# Reshaping an antibody against ribosomal protein eL31

The starting design is an antibody Fv whose heavy chain covers strands of archaeal large ribosomal subunit protein eL31, while its light chain reaches the neighbouring helices. All structures and binding effects here are computed, not measured.

Target: MERVYVIPLRDVKRVPRTIRSPKAIRIVREFMQRHMKSDDIVIDSAVNEKIWERGIQKVPPKIKVKATKEEDGSVLVTLVE

Starting design: VH: EVQLQESGPSLVKPSQTLSLTCSVTGDSITSRGWSWIRKFPGNKLEYMGYIFSDGHTNYHPSLKSRISITRDTSKNQYYLQLNSVTTEDTATYYCASVLGDVWGAGTTVTVSS VL: DIVLTQSPATLSVTPGDSVSLSCRASQSVSKQLHWYQQKSHESPRLLIKYASKLESGIPSRFSGSGSGTDFTLSINSVETEDFGMYFCQQRYYAHFTFGGGTKLEIK

Here is the predicted structure of the unmutated complex.
Amino acid sequence: MERVYVIPLRDVKRVPRTIRSPKAIRIVREFMQRHMKSDDIVIDSAVNEKIWERGIQKVPPKIKVKATKEEDGSVLVTLVE
Amino acid sequence: EVQLQESGPSLVKPSQTLSLTCSVTGDSITSRGWSWIRKFPGNKLEYMGYIFSDGHTNYHPSLKSRISITRDTSKNQYYLQLNSVTTEDTATYYCASVLGDVWGAGTTVTVSS
Amino acid sequence: DIVLTQSPATLSVTPGDSVSLSCRASQSVSKQLHWYQQKSHESPRLLIKYASKLESGIPSRFSGSGSGTDFTLSINSVETEDFGMYFCQQRYYAHFTFGGGTKLEIK
Repeated sequence: MERVYVIPLRDVKRVPRTIRSPKAIRIVREFMQRHMKSDDIVIDSAVNEKIWERGIQKVPPKIKVKATKEEDGSVLVTLVE
Repeated sequence: EVQLQESGPSLVKPSQTLSLTCSVTGDSITSRGWSWIRKFPGNKLEYMGYIFSDGHTNYHPSLKSRISITRDTSKNQYYLQLNSVTTEDTATYYCASVLGDVWGAGTTVTVSS
Repeated sequence: DIVLTQSPATLSVTPGDSVSLSCRASQSVSKQLHWYQQKSHESPRLLIKYASKLESGIPSRFSGSGSGTDFTLSINSVETEDFGMYFCQQRYYAHFTFGGGTKLEIK
């Protein structure tokens, strides 16, 4: 099963600038856990790289991803370019 | 019920390409993700990379320039190709599911002149 | 890169002892921390997934705990078949990483 999501990341502004990129990764993971009903979220390196592209403080306001759920329940999250 | 079996050469010369096959039985290789993992002398494990059900791959950054993981769904096999090997690539190579619940028996590959 | 540091490197025990093995992550991996056992001449075997969930077929003397950066594998009353290597793995970030291992050996 594949789905495409645009995940808003503006909630990172609720934490200190020094932890915003880690917070953004957590937002993506928690979003995927809820929407794909799986604890097994594998975030591809391209997603992490996009969030960290401008350093720890400057997170993009949203990110477009593809979520692919496997028969074993795992979910791969890849960047949509 | 799911079984994985590595096959390929046990000896490869430096600068050559290491090619390994993982044969999967009891499950379709398009049903979940599959990985290659190696254990060096000294009991250090390295996650080399994976291929997911949609064909997406991810590789260890230190291997990106010389690794390829591919599959043949008609044979229910997936493959490791590691170019330009050196003696530091001597290891036991395992195929495994991405979640780590199924492993092959492993195949020892020595890189030596 | 997420570095997983396992301690001790070697743990010598008598069968019947209860032991704990540590895995510390260089940054939070939430509960995406898994434990494997590898005996001599065998493939790794998954023991604990998601920090604390026992894999099917694994004896209940194995348990796991922790979240974030500090994780523990516990073996209550070690049996002779438990000796071997133990590795932690994180799957929170690609690329996935393993710890350096703890050798559990007979005293």

Numbering runs sequentially along each chain, without an antibody scheme. Each round modifies the incumbent, the best design so far.

## Round 1

Q: Heavy-chain Ser53 hydrogen-bonds to target Glu70; heavy-chain His56 bonds to target Asp44 and rests against Leu76 and Thr78. How is binding affected by Ser53Arg + His56Ile?

A: Very negatively, in the prediction. No reliable pose emerges, though isoleucine cannot supply histidine's hydrogen bond.

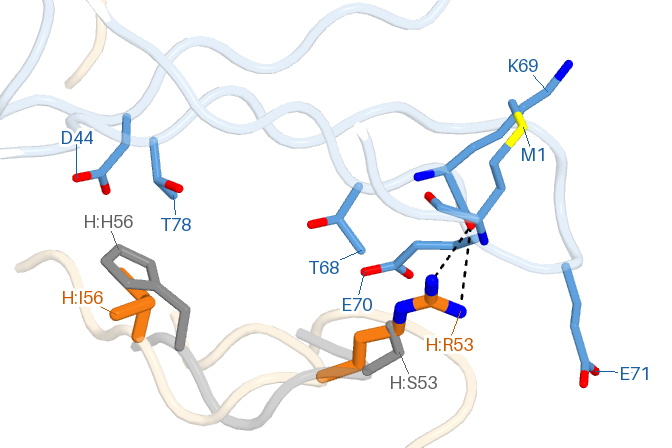
Heavy-chain Ser53Arg + His56Ile near target Asp44 and Glu70, with old side chains gray, new ones orange and target residues blue. Here and below, any dashes link polar atoms that lie close in one sampled model; the text follows the consensus of the predictions, so the two can differ.

## Round 2

Q: Heavy-chain Phe52 touches target Glu70, Val75 and Leu76; light-chain Tyr93 touches target Ile25 and Asn48. What does Phe52Thr + Tyr93His do to affinity?

A: It lowers predicted affinity sharply. Placement is uncertain, but smaller, more polar residues may cover these surfaces poorly.

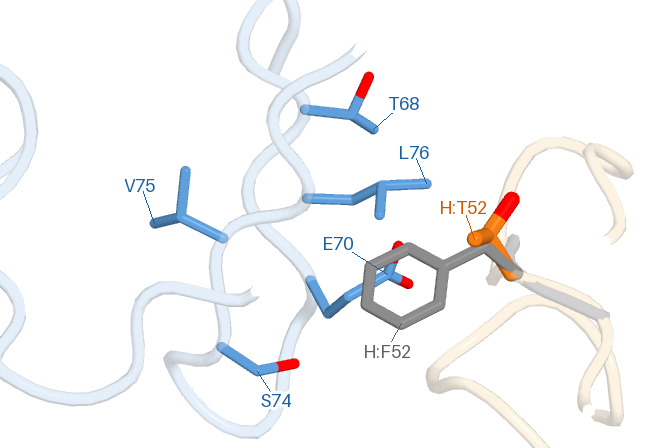
Heavy-chain Phe52Thr overlaid on the earlier pose, near target Val75 and Leu76.

## Round 3

Q: Heavy-chain Gly33 grazes target Glu70, and heavy-chain His56 and Asn58 both bond to target Asp44. What follows from heavy-chain Gly33Ala + His56Phe + Asn58Gly with light-chain Lys31Arg, at a noncontacting position?

A: Reduced predicted binding. Without a dependable structure, the cause stays open.

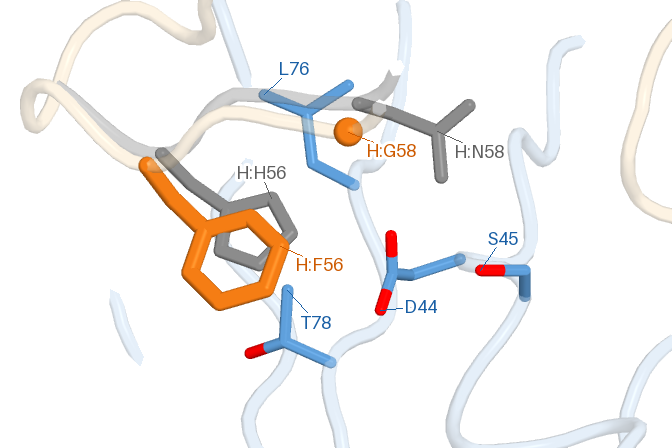
Heavy-chain His56Phe + Asn58Gly near target Asp44 and Ser45.

## Round 4

Q: Light-chain Arg91 grazes target Arg29, light-chain Tyr92 contacts target Ile25 and Arg29, and light-chain Ala94 meets target Asp44. Is binding worse or better with Arg91Tyr + Tyr92Asp + Ala94Ile and heavy-chain His56Tyr?

A: Far worse, as modelled, with no trustworthy pose to explain why.

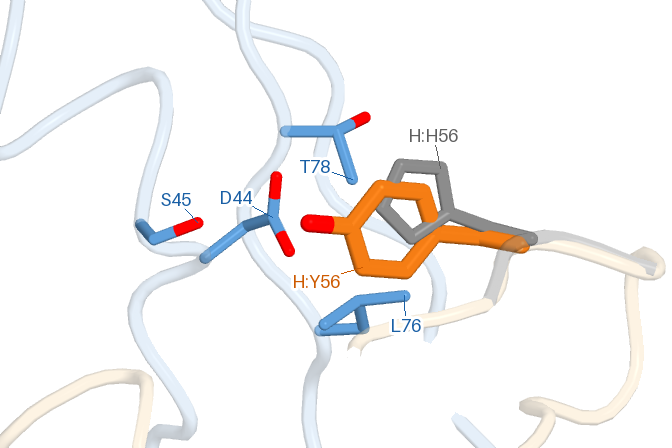
Heavy-chain His56Tyr overlaid on the earlier pose, near target Asp44 and Thr78.

## Round 5

Q: Does heavy-chain Ser53Gly + His56Asp, replacing partners of target Glu70 and Asp44, make a weaker binder?

A: Yes, it is predicted to be much weaker. The pose is unresolved, but target Asp44 may repel the new aspartate.

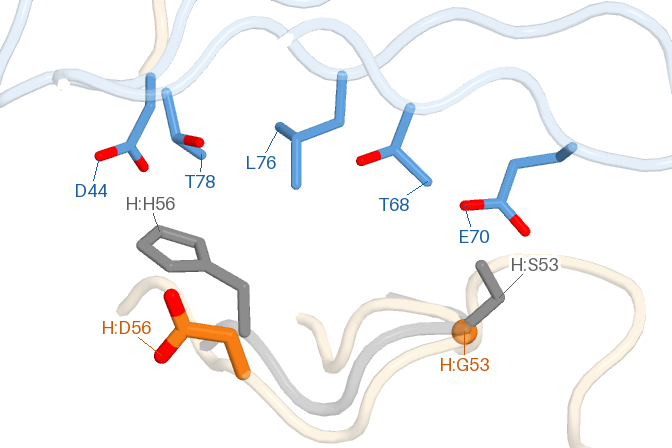
Heavy-chain Ser53Gly + His56Asp overlaid on the earlier pose, near target Glu70 and Asp44.

## Round 6

Q: Light-chain Ser30 has no lasting partner, and light-chain Ala94 touches target Asp44. How is binding affected by Ser30Asp + Ala94Thr?

A: Very positively, by prediction, and this becomes the incumbent. Light-chain Asp30 forms a salt bridge with target Arg26. Light-chain Thr94 hydrogen-bonds to the backbone of target Ile43 and Ser45. Either new anchor could explain the gain.

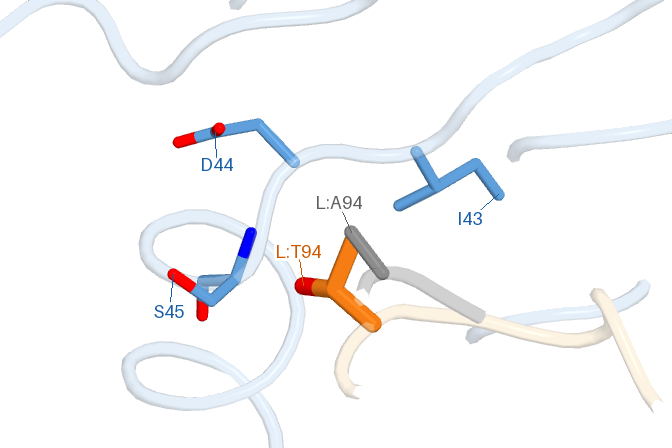
Light-chain Ala94Thr near target Ile43, Asp44 and Ser45.

## Round 7

Q: Heavy-chain Tyr50 touches target Val42 and Leu76 and bonds to Asp44; heavy-chain Asp54 pairs with target Lys66. What does Tyr50Arg + Asp54Glu do to affinity?

A: Predicted affinity drops steeply. No pose is convincing, but arginine may suit this partly nonpolar site poorly.

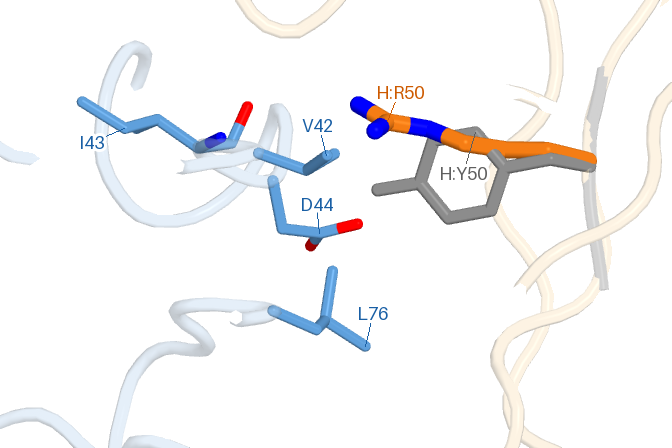
Heavy-chain Tyr50Arg overlaid on the earlier pose, near target Val42 and Asp44.

## Round 8

Q: What follows from heavy-chain Tyr50Met with light-chain Asp30Tyr, replacing partners of target Asp44 and Arg26 respectively?

A: Greatly reduced predicted binding. Methionine only brushes target Val42, and the new tyrosine leans on target Arg26. Losing both a hydrogen bond and a salt bridge probably hurts.

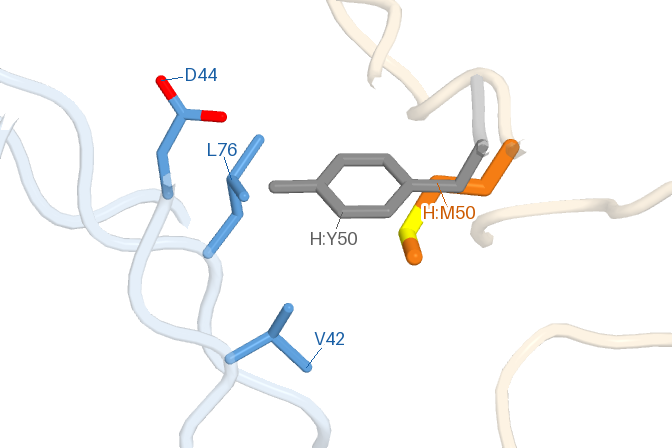
Heavy-chain Tyr50Met near target Val42, Asp44 and Leu76.

## Round 9

Q: Heavy-chain Arg32 and Ser53 engage target Asp72 and Glu70; light-chain Gln27 grazes target Trp52, and light-chain Lys53 pairs with target Asp39. Is binding worse or better with heavy-chain Arg32Lys + Ser53Arg and light-chain Gln27Tyr + Lys53Met?

A: Far worse, as computed. As in round 1, a variant carrying heavy-chain Arg53 cannot be placed reliably, perhaps because of crowding.

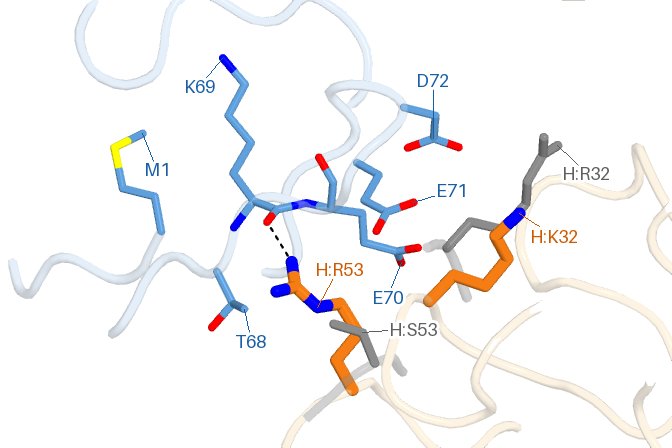
Heavy-chain Arg32Lys + Ser53Arg near target Glu70 and Asp72.

## Round 10

Q: Heavy-chain Phe52 and His56 both touch target Leu76, and the histidine bonds to target Asp44. Does Phe52His + His56Lys weaken binding?

A: Yes, greatly, in the model. Heavy-chain His52 gains a bond to target Glu70, but the lysine loses its predecessor's contacts and sits near target Lys66, which probably repels it.

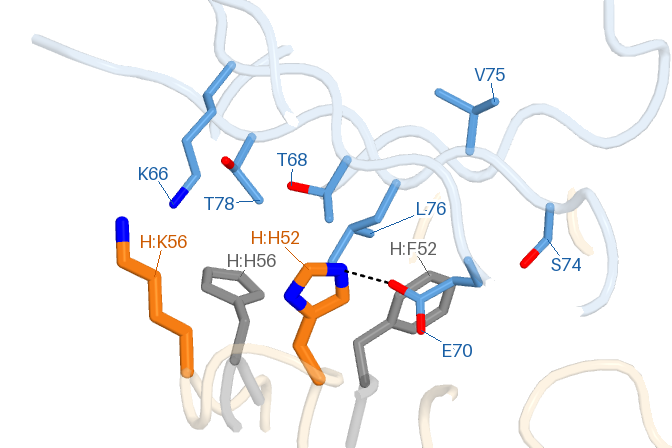
Heavy-chain Phe52His + His56Lys near target Lys66 and Glu70.

## Round 11

Q: Heavy-chain Gly33, Asp54 and Val98 meet target Glu70, Lys66 and Val42 respectively; light-chain Tyr92 contacts target Pro22, Ile25 and Arg29. How is binding affected by heavy-chain Gly33Ala + Asp54Ser + Val98Ile with light-chain Tyr92Val?

A: Positively, by prediction, and all four carry forward. Alanine reaches target Leu76, isoleucine stays on Val42, and valine keeps the backbone bond to Arg29. Serine gives up a salt bridge but removes a like charge near target Glu2. Snugger packing may help, though no swap is isolated.

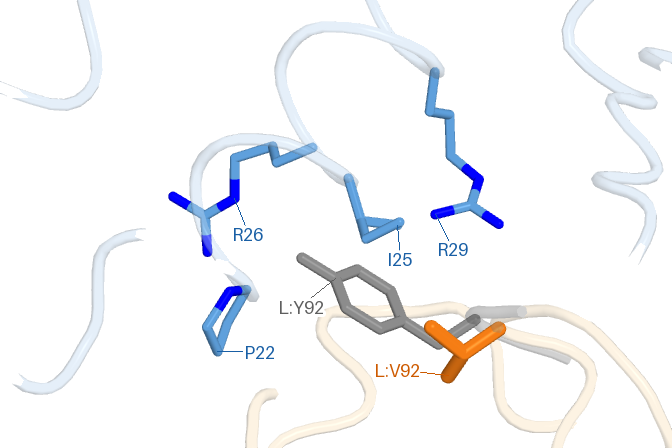
Light-chain Tyr92Val near target Ile25 and Arg29.

## Round 12

Q: Heavy-chain Asn58 bonds to target Asp44 and Ser45; light-chain Tyr93 touches target Ile25, Ile43 and Asn48. What does Asn58Gly + Tyr93Thr do to affinity?

A: It raises predicted affinity, giving a new incumbent. Glycine has no stable partner, and threonine retains only target Ile43 and Asn48, so the contacts do not explain the gain.

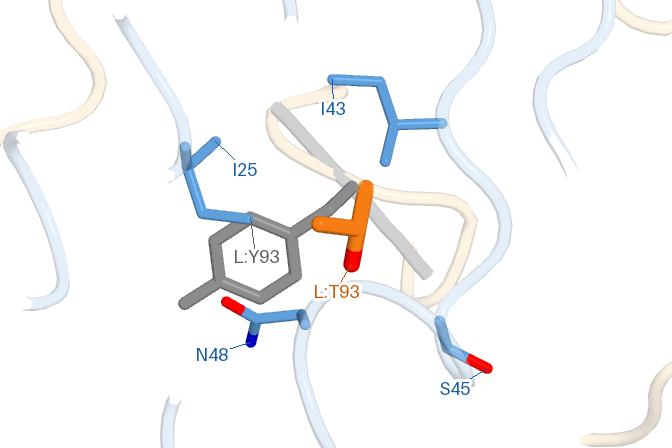
Light-chain Tyr93Thr near target Ile43 and Asn48.

## Round 13

Q: Heavy-chain Tyr50 bonds to target Asp44, while heavy-chain Phe52 now covers target Val42, Asp44, Leu76 and Thr78. What follows from Tyr50Arg + Phe52Leu?

A: Reduced predicted binding. Arginine forms a salt bridge with target Asp44, but leucine covers less, and heavy-chain His56 loses target Asp44 and Thr78. Those losses may outweigh the bridge.

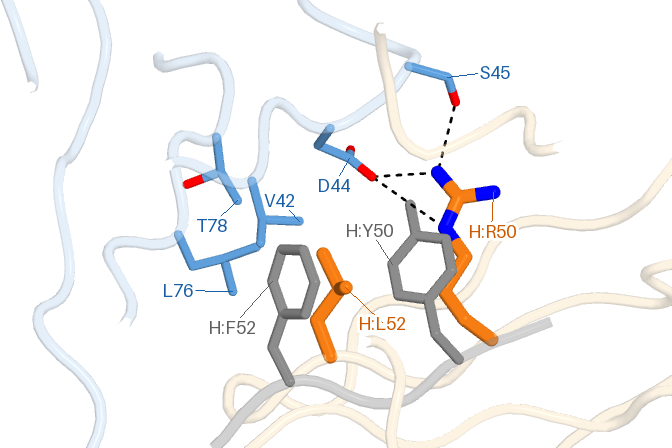
Heavy-chain Tyr50Arg + Phe52Leu near target Asp44 and Leu76.

## Round 14

Q: Heavy-chain Ser31 and Ser53 bond to target Glu71 and Glu70; light-chain Gln32 and Tyr50 bond to target Arg29 and Asp40. Is binding worse or better with heavy-chain Ser31Ala + Ser53Tyr and light-chain Gln32Arg + Tyr50Phe?

A: Far worse, as modelled. Those hydrogen bonds vanish, and the new arginine faces positively charged target Arg29. Both effects probably contribute.

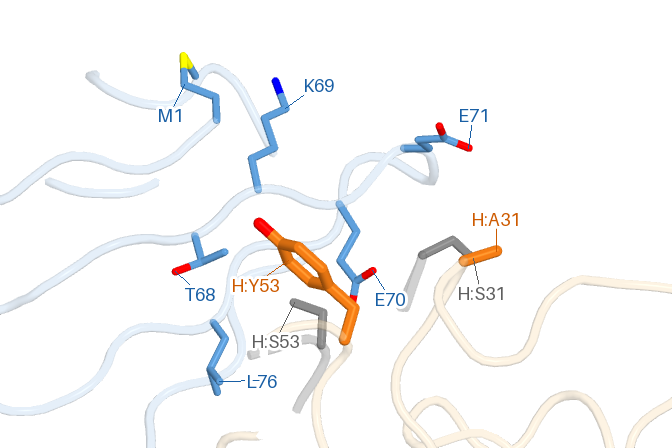
Heavy-chain Ser31Ala + Ser53Tyr near target Glu70 and Glu71.

## Round 15

Q: Heavy-chain Thr30 makes no consistent contact, while light-chain Lys53 pairs with target Asp39. Does Thr30Val + Lys53Ala make a weaker binder?

A: Not weaker, just about equivalent in the prediction, so the incumbent stays. Neither new residue engages the target, suggesting this salt bridge is dispensable.

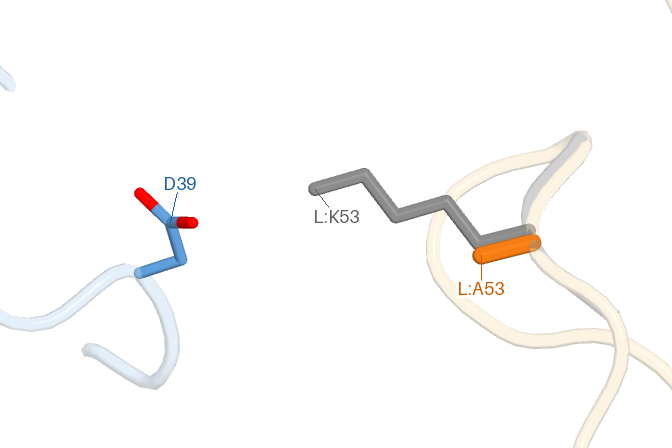
Light-chain Lys53Ala near target Asp39.

## Round 16

Q: Heavy-chain Phe52 covers the patch around target Leu76, and heavy-chain Leu99 touches target Asp40; light-chain Lys53 and Val92 engage target Asp39 and Arg29. How is binding affected by heavy-chain Phe52Ile + Leu99Tyr with light-chain Lys53Phe + Val92Thr?

A: Negatively, as computed. Contacts with target Asp40 and Arg29 survive, the Asp39 bridge goes, and isoleucine holds only Leu76. Heavy-chain His56 also loses its hydrogen bond, a possible cause.

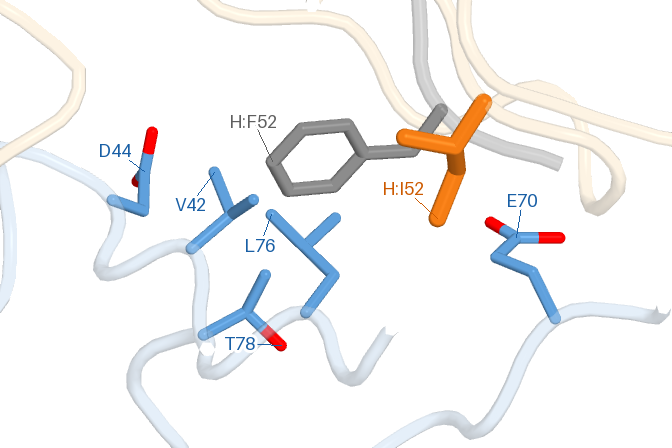
Heavy-chain Phe52Ile near target Val42 and Leu76.

## Round 17

Q: Heavy-chain Ala33 touches target Leu76, and light-chain Thr94 bonds to target Ile43 and Ser45. What does Ala33Tyr + Thr94Arg do to affinity?

A: It lowers expected affinity sharply. The docking is uncertain, but these bulky replacements may not fit.

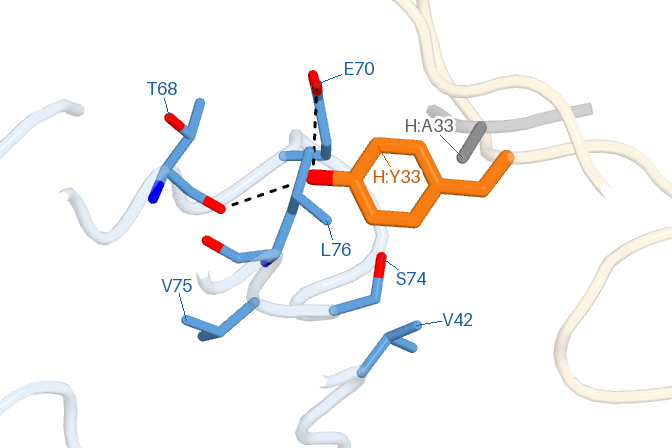
Heavy-chain Ala33Tyr near target Glu70 and Leu76.

## Round 18

Q: What follows from heavy-chain Ser31Gly + Phe52Leu, changing the residues against target Glu71 and the Leu76 patch?

A: Essentially unaltered predicted binding, and the incumbent stays. Glycine keeps the backbone bond to target Glu71, while leucine touches only Leu76. Heavy-chain His56 loses packing but keeps its hydrogen bond, which may distinguish this from rounds 13 and 16.

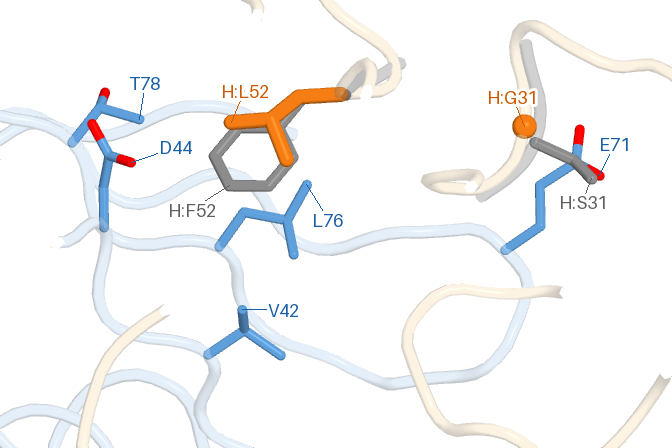
Heavy-chain Ser31Gly + Phe52Leu near target Glu71 and Leu76.

## What the target wants

The best design comes from round 12, with a confidently modelled interface and far better predicted binding than the start. It carries heavy-chain Gly33Ala + Asp54Ser + Asn58Gly + Val98Ile and light-chain Ser30Asp + Tyr92Val + Tyr93Thr + Ala94Thr.

Final design: VH: EVQLQESGPSLVKPSQTLSLTCSVTGDSITSRAWSWIRKFPGNKLEYMGYIFSSGHTGYHPSLKSRISITRDTSKNQYYLQLNSVTTEDTATYYCASILGDVWGAGTTVTVSS VL: DIVLTQSPATLSVTPGDSVSLSCRASQSVDKQLHWYQQKSHESPRLLIKYASKLESGIPSRFSGSGSGTDFTLSINSVETEDFGMYFCQQRVTTHFTFGGGTKLEIK

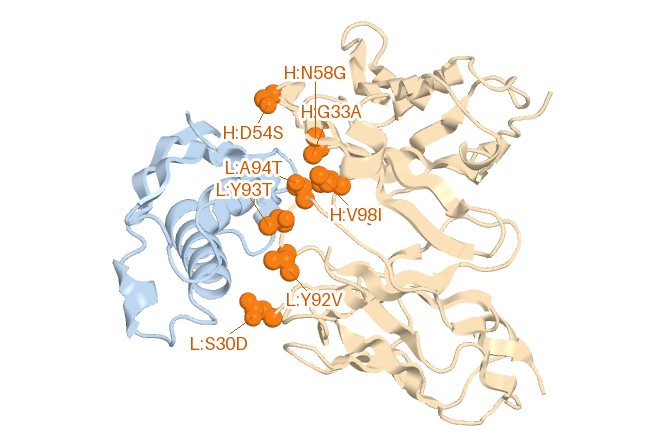
The final complex, with the target pale blue, the binder pale orange and side chains changed from the start as orange spheres.

On the light chain, the predictions favor an acid at 30 facing target Arg26 and threonine at 94 against the backbone of target Ile43 and Ser45, a pair that brings the largest gain. Compact residues suffice at light-chain 92 and 93.

On the heavy chain, they favor Tyr50 and His56 as hydrogen-bond partners for target Asp44, and a small polar residue at 53 for target Glu70. Nonpolar heavy-chain Ala33, Phe52 and Ile98 cover target Val42 and Leu76, with leucine apparently tolerated in place of the phenylalanine.

The predictions disfavor variants that replace heavy-chain Tyr50 or His56, put bulky residues at heavy-chain 33 or 53, or bring positive charge beside target Arg29 or Lys66. Because the swaps come in groups, each of these preferences remains an inference.